Biochemist: What surface of the target does this antibody cover?

Structural biologist: It covers a patch of strands, with a neighbouring helix and loops, on a RES family NAD+ phosphorylase from Spirosomataceae. The interfaces are computer models and the effects on binding are predicted from them, so neither is measured.

Biochemist: The target sequence is: MLLYRIADNRFAGDLSGTGGLFVSGRWHRQGTRIVYLASSVPLAMLEVLVHTPRRPEGRSLVTVELPDSASVLTVNPDALPKNWRSFPYIDELADMTEQWIAEGKTWLFKIPSAPCPTEFNYLLNPLHQEHSTLRIVSIDPYSFDERLK

The starting Fv, numbered sequentially along each chain, is: VH: DVQLQESGPSLVKPSQTLSLTCSVTGDSVKKGSWSWIRKFPGNRLEYMGYVAKYGLFLYNPSLKSRISITRDTSKNQYYLDLNSVTTEDTATYYCANSTDLYWGQGTLVTVSA VL: DIVLTQSPATLSVTPGNSVSLSCRASQSVKKDLHWYQQKSHESPRLLIKYADESVSGIPSRFSGSGSGTDFTLSINSVETEDFGMYFCQQDYSSIETFGGGTKLEIK

Where do they meet?

Structural biologist: In CDR-H2, heavy-chain Y50 rests on target L73, heavy-chain Y54 on target E92 and M96, and heavy-chain L56 on target L73, V75, M96 and F109. Heavy-chain F57 lies against target T74 and N76, with a backbone-to-backbone hydrogen bond to T74. In CDR-L3, light-chain S94 and the backbone of light-chain D91 meet target K105.

Biochemist: What happens with heavy-chain Y50G, L56N and F57L together?

Structural biologist: Predicted affinity decreases sharply. The variant has no reliable pose, so its contacts are unknown. Glycine removes the ring beside target L73, asparagine brings a polar amide to a hydrophobic patch, and leucine replaces the ring over target T74. Any of these could contribute.

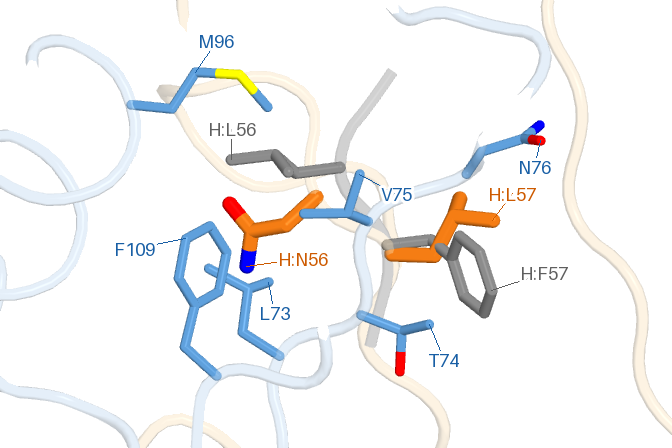
Heavy-chain L56N and F57L are overlaid on the earlier pose near target L73, T74, V75 and F109, with old side chains gray, new ones orange and target residues blue. The close-ups each come from a single predicted structure, whose polar contacts are dashed; the text counts only contacts that most of the models share.

Biochemist: And heavy-chain F57V alone?

Structural biologist: That also brings a large decrease in predicted affinity, with no dependable pose. Valine could in principle keep the backbone hydrogen bond to target T74, so I infer that the side chain matters. A short, branched group probably cannot cover target T74 and N76 as the ring does.

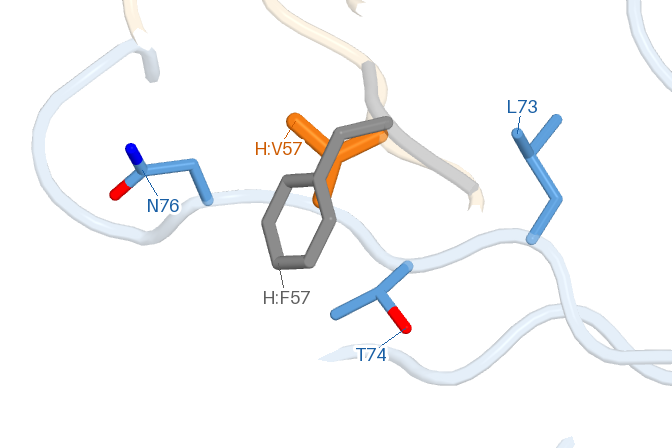
Heavy-chain F57V is shown with target L73, T74 and N76.

Biochemist: How about heavy-chain Y54L, F57P and L58D?

Structural biologist: Predicted affinity decreases steeply, and the antibody cannot be placed with confidence. Leucine removes the ring against target E92 and M96, while proline lacks both an aromatic ring and a backbone NH. Aspartate puts a charge where heavy-chain L58 only grazes target V72, L73 and T106. Their effects cannot be separated.

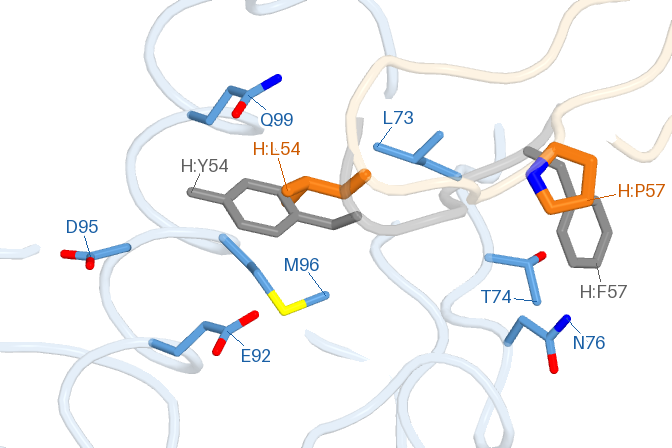
Heavy-chain F57P and Y54L are overlaid on the earlier pose near target T74, N76, E92 and M96.

Biochemist: What does heavy-chain Y54W do?

Structural biologist: Predicted affinity increases, making this the best design so far. Tyrosine contacts target E92 and M96. Tryptophan keeps both, extends to target D95 and Q99, and hydrogen-bonds to E92. The larger indole seems to suit this helix face, spanning more of it while offering an NH to the glutamate.

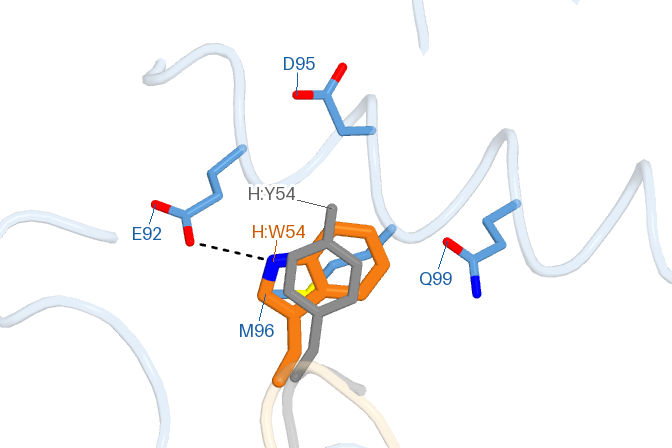
Heavy-chain Y54W is shown beside target E92, D95, M96 and Q99.

Biochemist: With that tryptophan carried forward, what about light-chain D91S?

Structural biologist: Predicted affinity is essentially unchanged, so the aspartate stays. Both residues hydrogen-bond to target K105 through their backbone, which probably explains why the negative charge is dispensable here.

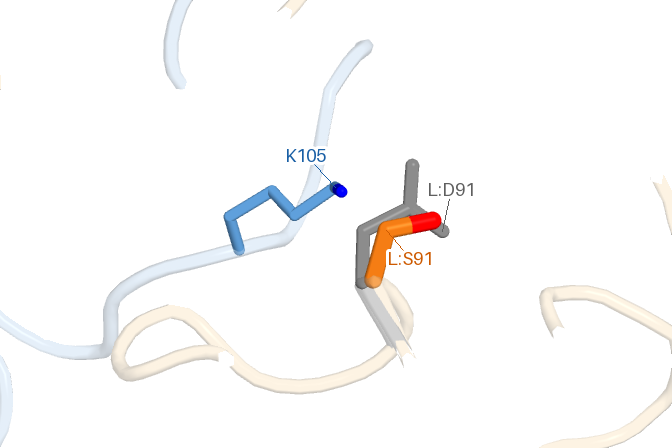
Light-chain D91S is shown with target K105.

Biochemist: And light-chain S93L?

Structural biologist: It increases predicted affinity and is kept. Serine only brushes target K105, whereas leucine lies against target K105, H128 and Q129, apparently helped by its longer nonpolar reach. Hydrogen bonds also appear between light-chain Q27 and target Q129, and between the backbones of light-chain S94 and target K105, so part of the benefit may be indirect.

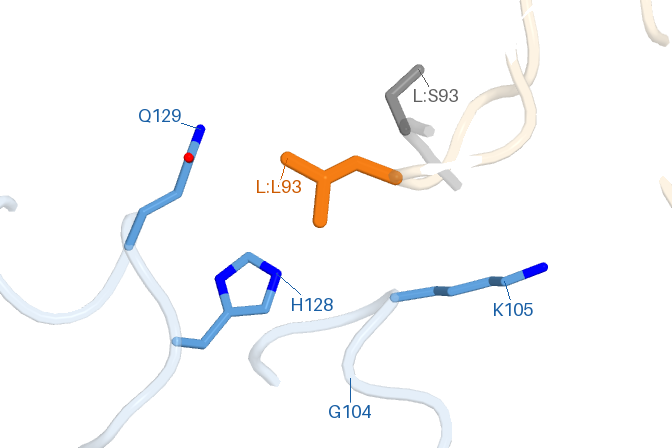
Light-chain S93L appears with target G104, K105, H128 and Q129.

Biochemist: What comes of heavy-chain S33M, F57Y and L58Y?

Structural biologist: Predicted affinity decreases. Heavy-chain M33 skims target E103 and K105, where serine has no stable contact. Heavy-chain Y57 preserves the phenylalanine's contacts, and heavy-chain Y58 turns a glancing touch into packing against target S71 and T106. However, light-chain L93 leaves target H128 and Q129, and light-chain Q27 loses its hydrogen bond. Those losses may outweigh the gains, though no single substitution can be blamed.

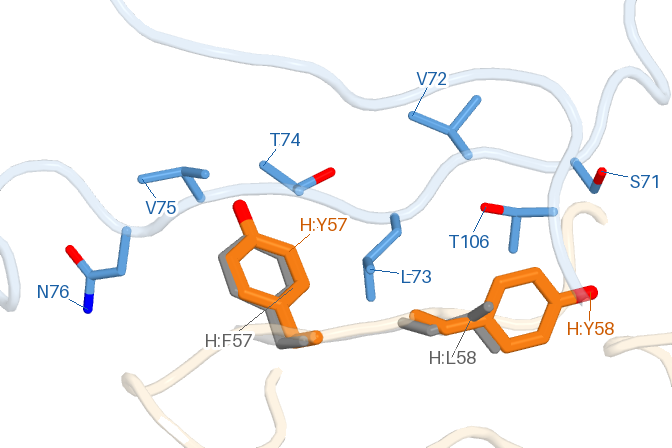
Heavy-chain F57Y and L58Y are shown with target S71, T74, N76 and T106.

Biochemist: How does heavy-chain D100K, in CDR-H3, fare?

Structural biologist: This charge reversal decreases predicted affinity. Neither residue touches the target consistently. Elsewhere, heavy-chain L58 gains contact with target V72 and light-chain L93 loses target H128, but that exchange does not clearly explain the result.

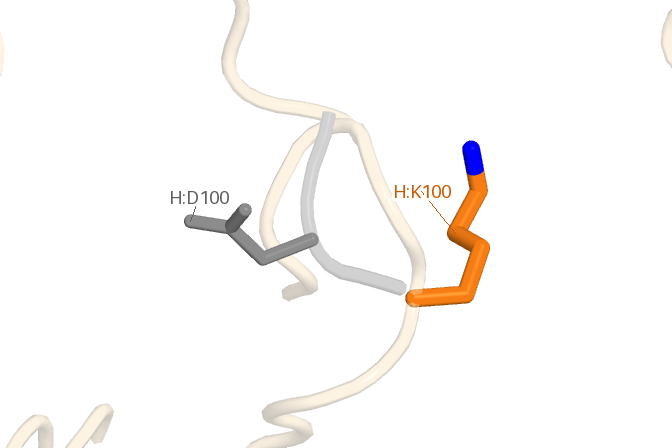
Heavy-chain D100K is shown with the earlier binder overlaid on the new pose and no target residue near enough to draw.

Biochemist: Suppose heavy-chain L56M is combined with light-chain L93Q and S94G?

Structural biologist: Predicted affinity decreases greatly. Methionine keeps leucine's contacts with target L73, V75 and F109, and glycine keeps the backbone bond to target K105. Glutamine hydrogen-bonds to target H128 and Q129 but gives up packing against K105. Light-chain Q27 also loses its bond to target Q129, while heavy-chain L58 gains target T106. Added flexibility from all three substitutions might be costly, but that is inference. New hydrogen bonds alone do not guarantee a better prediction.

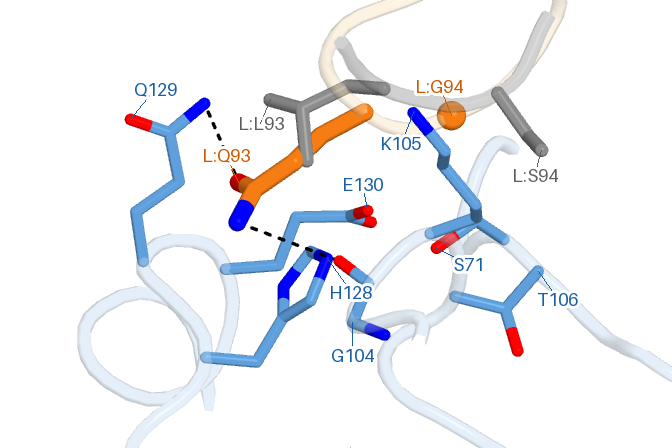
Light-chain L93Q and S94G appear near target K105, T106, H128 and Q129.

Biochemist: What about light-chain I95P?

Structural biologist: There is a decrease in predicted affinity. Neither residue has a lasting target contact, and heavy-chain L58 and P61 actually gain contacts with target V72 and S69, respectively. The contacts leave this unexplained, though proline may constrain CDR-L3 unfavorably.

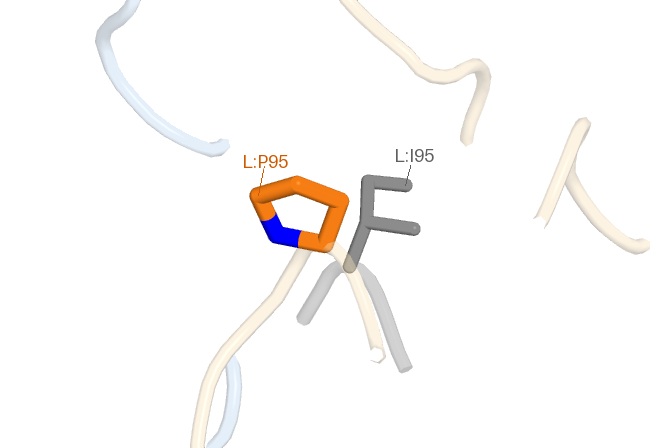
Light-chain I95P is shown with no target residue within drawing range.

Biochemist: And heavy-chain F57K?

Structural biologist: Predicted affinity decreases sharply, and no trustworthy pose emerges. Lysine is long, but it is also flexible and charged, with no flat face to lay over target T74 and N76. Together with the valine result, this suggests that the position needs an aromatic ring.

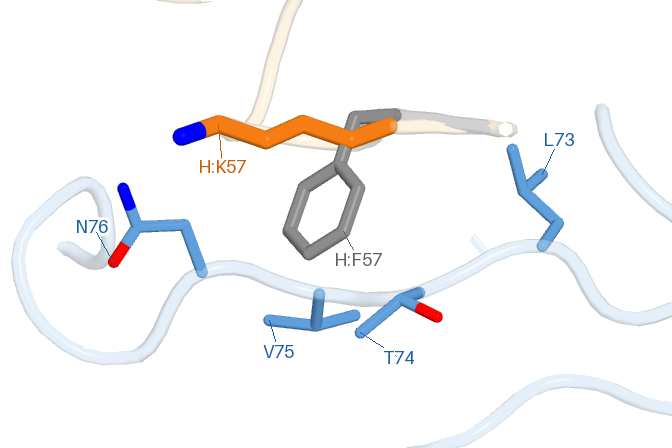
Heavy-chain F57K is overlaid on the earlier pose beside target L73, T74, V75 and N76.

Biochemist: What do heavy-chain F57Y and L58Y do alongside light-chain Y92K?

Structural biologist: Predicted affinity increases, and all three enter the best design so far. Heavy-chain Y57 retains the ring packing and backbone bond, and heavy-chain Y58 again settles against target S71 and T106. Light-chain K92 lightly touches target E103, G104 and K105, where tyrosine grazes only K105. The framework joins in, with heavy-chain P61 against target S69 and heavy-chain K64 hydrogen-bonded to the backbone of target D68, although light-chain L93 loses target H128 and Q129.

The same tyrosines accompany a decrease when paired with heavy-chain S33M, so the third substitution appears to matter. The new lysine may complement the negative charge of target E103, but no variant tests it alone.

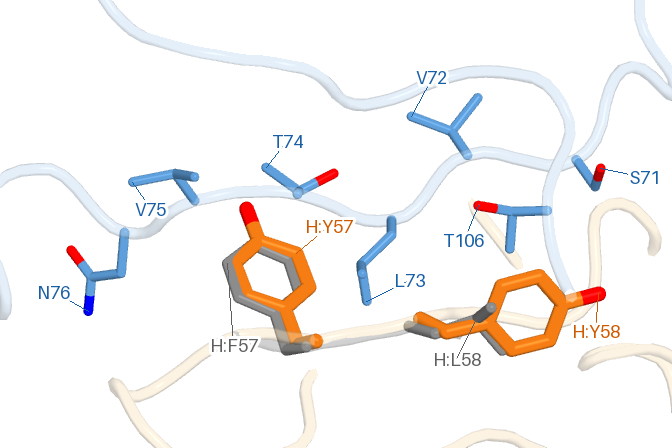
Heavy-chain F57Y and L58Y appear beside target S71, T74, N76 and T106.

Biochemist: From that design, what follows from light-chain D91S, S94A and E96D?

Structural biologist: A large decrease in predicted affinity follows. Light-chain S91 and A94 preserve the backbone bonds to target K105, and the alanine adds contact with target T106. Light-chain position 96 has no stable target contact before or after. The visible loss is the bond from heavy-chain K64 to target D68, which this variant cannot pin on one substitution.

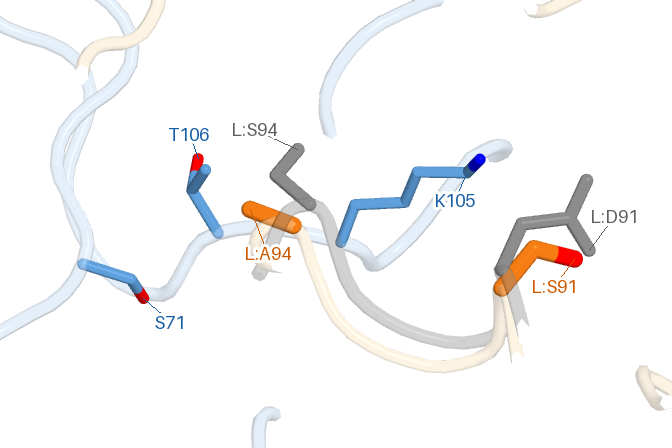
Light-chain S94A and D91S are shown with target S71, K105 and T106.

Biochemist: What about light-chain E96D by itself?

Structural biologist: Predicted affinity again decreases greatly, so this substitution could account for the previous result. Aspartate just brushes target K105, and heavy-chain K64 again loses its bond. Since glutamate has the same charge and no consistent target contact, its extra length may support the antibody's own arrangement.

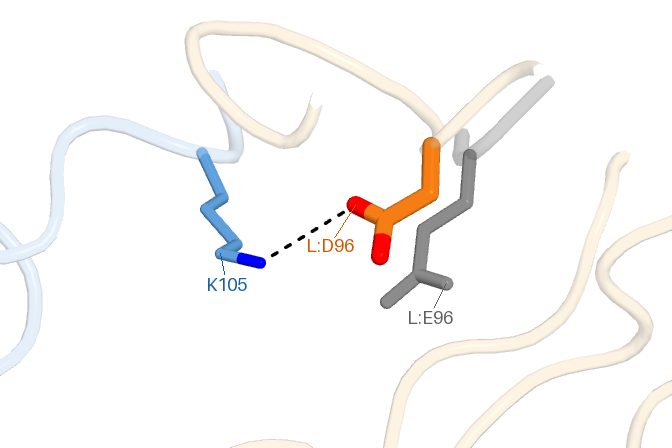
Light-chain E96D is shown near target K105.

Biochemist: And heavy-chain S33M with light-chain S94A and E96D?

Structural biologist: Predicted affinity decreases, though less severely. Two previously unengaged positions make contact: heavy-chain M33 rests on target E103, and light-chain D96 forms a salt bridge with target K105. Light-chain A94 keeps serine's contacts and light-chain L93 regains target H128, but the framework contacts with target D68 and S69 disappear. The gains may partly offset the cost of the shorter acid.

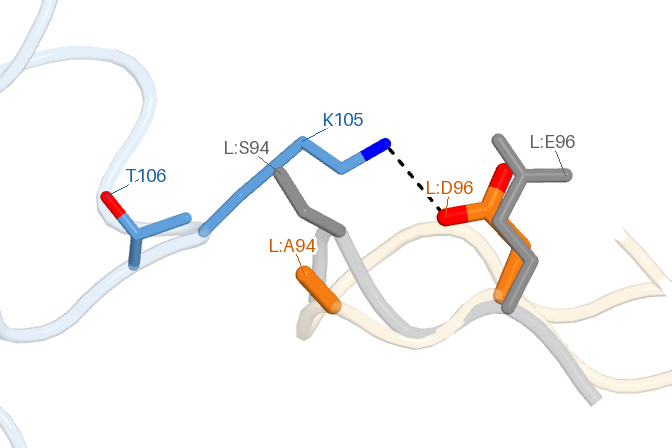
Light-chain S94A and E96D appear with target K105 and T106.

Biochemist: Which design is best overall?

Structural biologist: The one carrying heavy-chain Y54W, F57Y and L58Y with light-chain Y92K and S93L. Its predicted affinity is far above the starting design's, and its interface is modelled with confidence.

Its sequence is: VH: DVQLQESGPSLVKPSQTLSLTCSVTGDSVKKGSWSWIRKFPGNRLEYMGYVAKWGLYYYNPSLKSRISITRDTSKNQYYLDLNSVTTEDTATYYCANSTDLYWGQGTLVTVSA VL: DIVLTQSPATLSVTPGNSVSLSCRASQSVKKDLHWYQQKSHESPRLLIKYADESVSGIPSRFSGSGSGTDFTLSINSVETEDFGMYFCQQDKLSIETFGGGTKLEIK

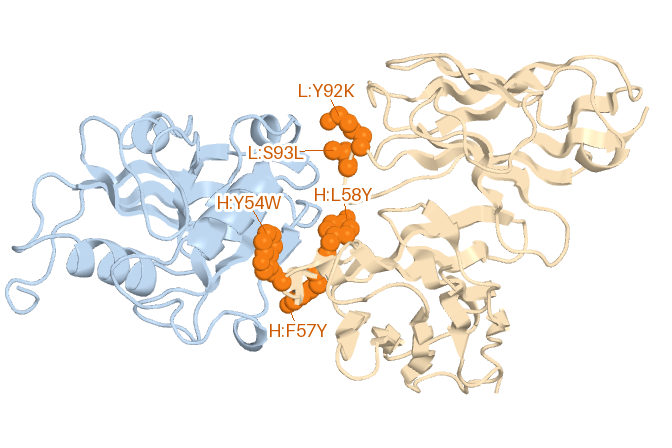
The whole final complex shows the target in pale blue and the antibody in pale orange, with side chains that differ from the start as orange spheres.

Biochemist: So what does this target want from a binder?

Structural biologist: The predictions favor an aromatic, hydrophobic CDR-H2. That means tryptophan at heavy-chain 54, against the target helix from E92 to Q99, and phenylalanine or tyrosine at heavy-chain 57, with its backbone paired to target T74. Heavy-chain Y50 and L56 cover the patch around target L73, and heavy-chain Y58 reaches target S71 and T106, although none of those three is tested alone. Heavy-chain P61 and K64 extend the interface to target S69 and D68.

On the light chain, they favor backbone hydrogen bonds from positions 91 and 94 to target K105, leucine at 93, glutamate at 96 and, in combination, lysine at 92, with light-chain Q27 bonded to target Q129. They disfavor nonaromatic residues at heavy-chain 57, lysine at heavy-chain 100, proline at light-chain 95 and aspartate at light-chain 96. Those last three positions show that predicted affinity can depend on residues with no steady hold on the target.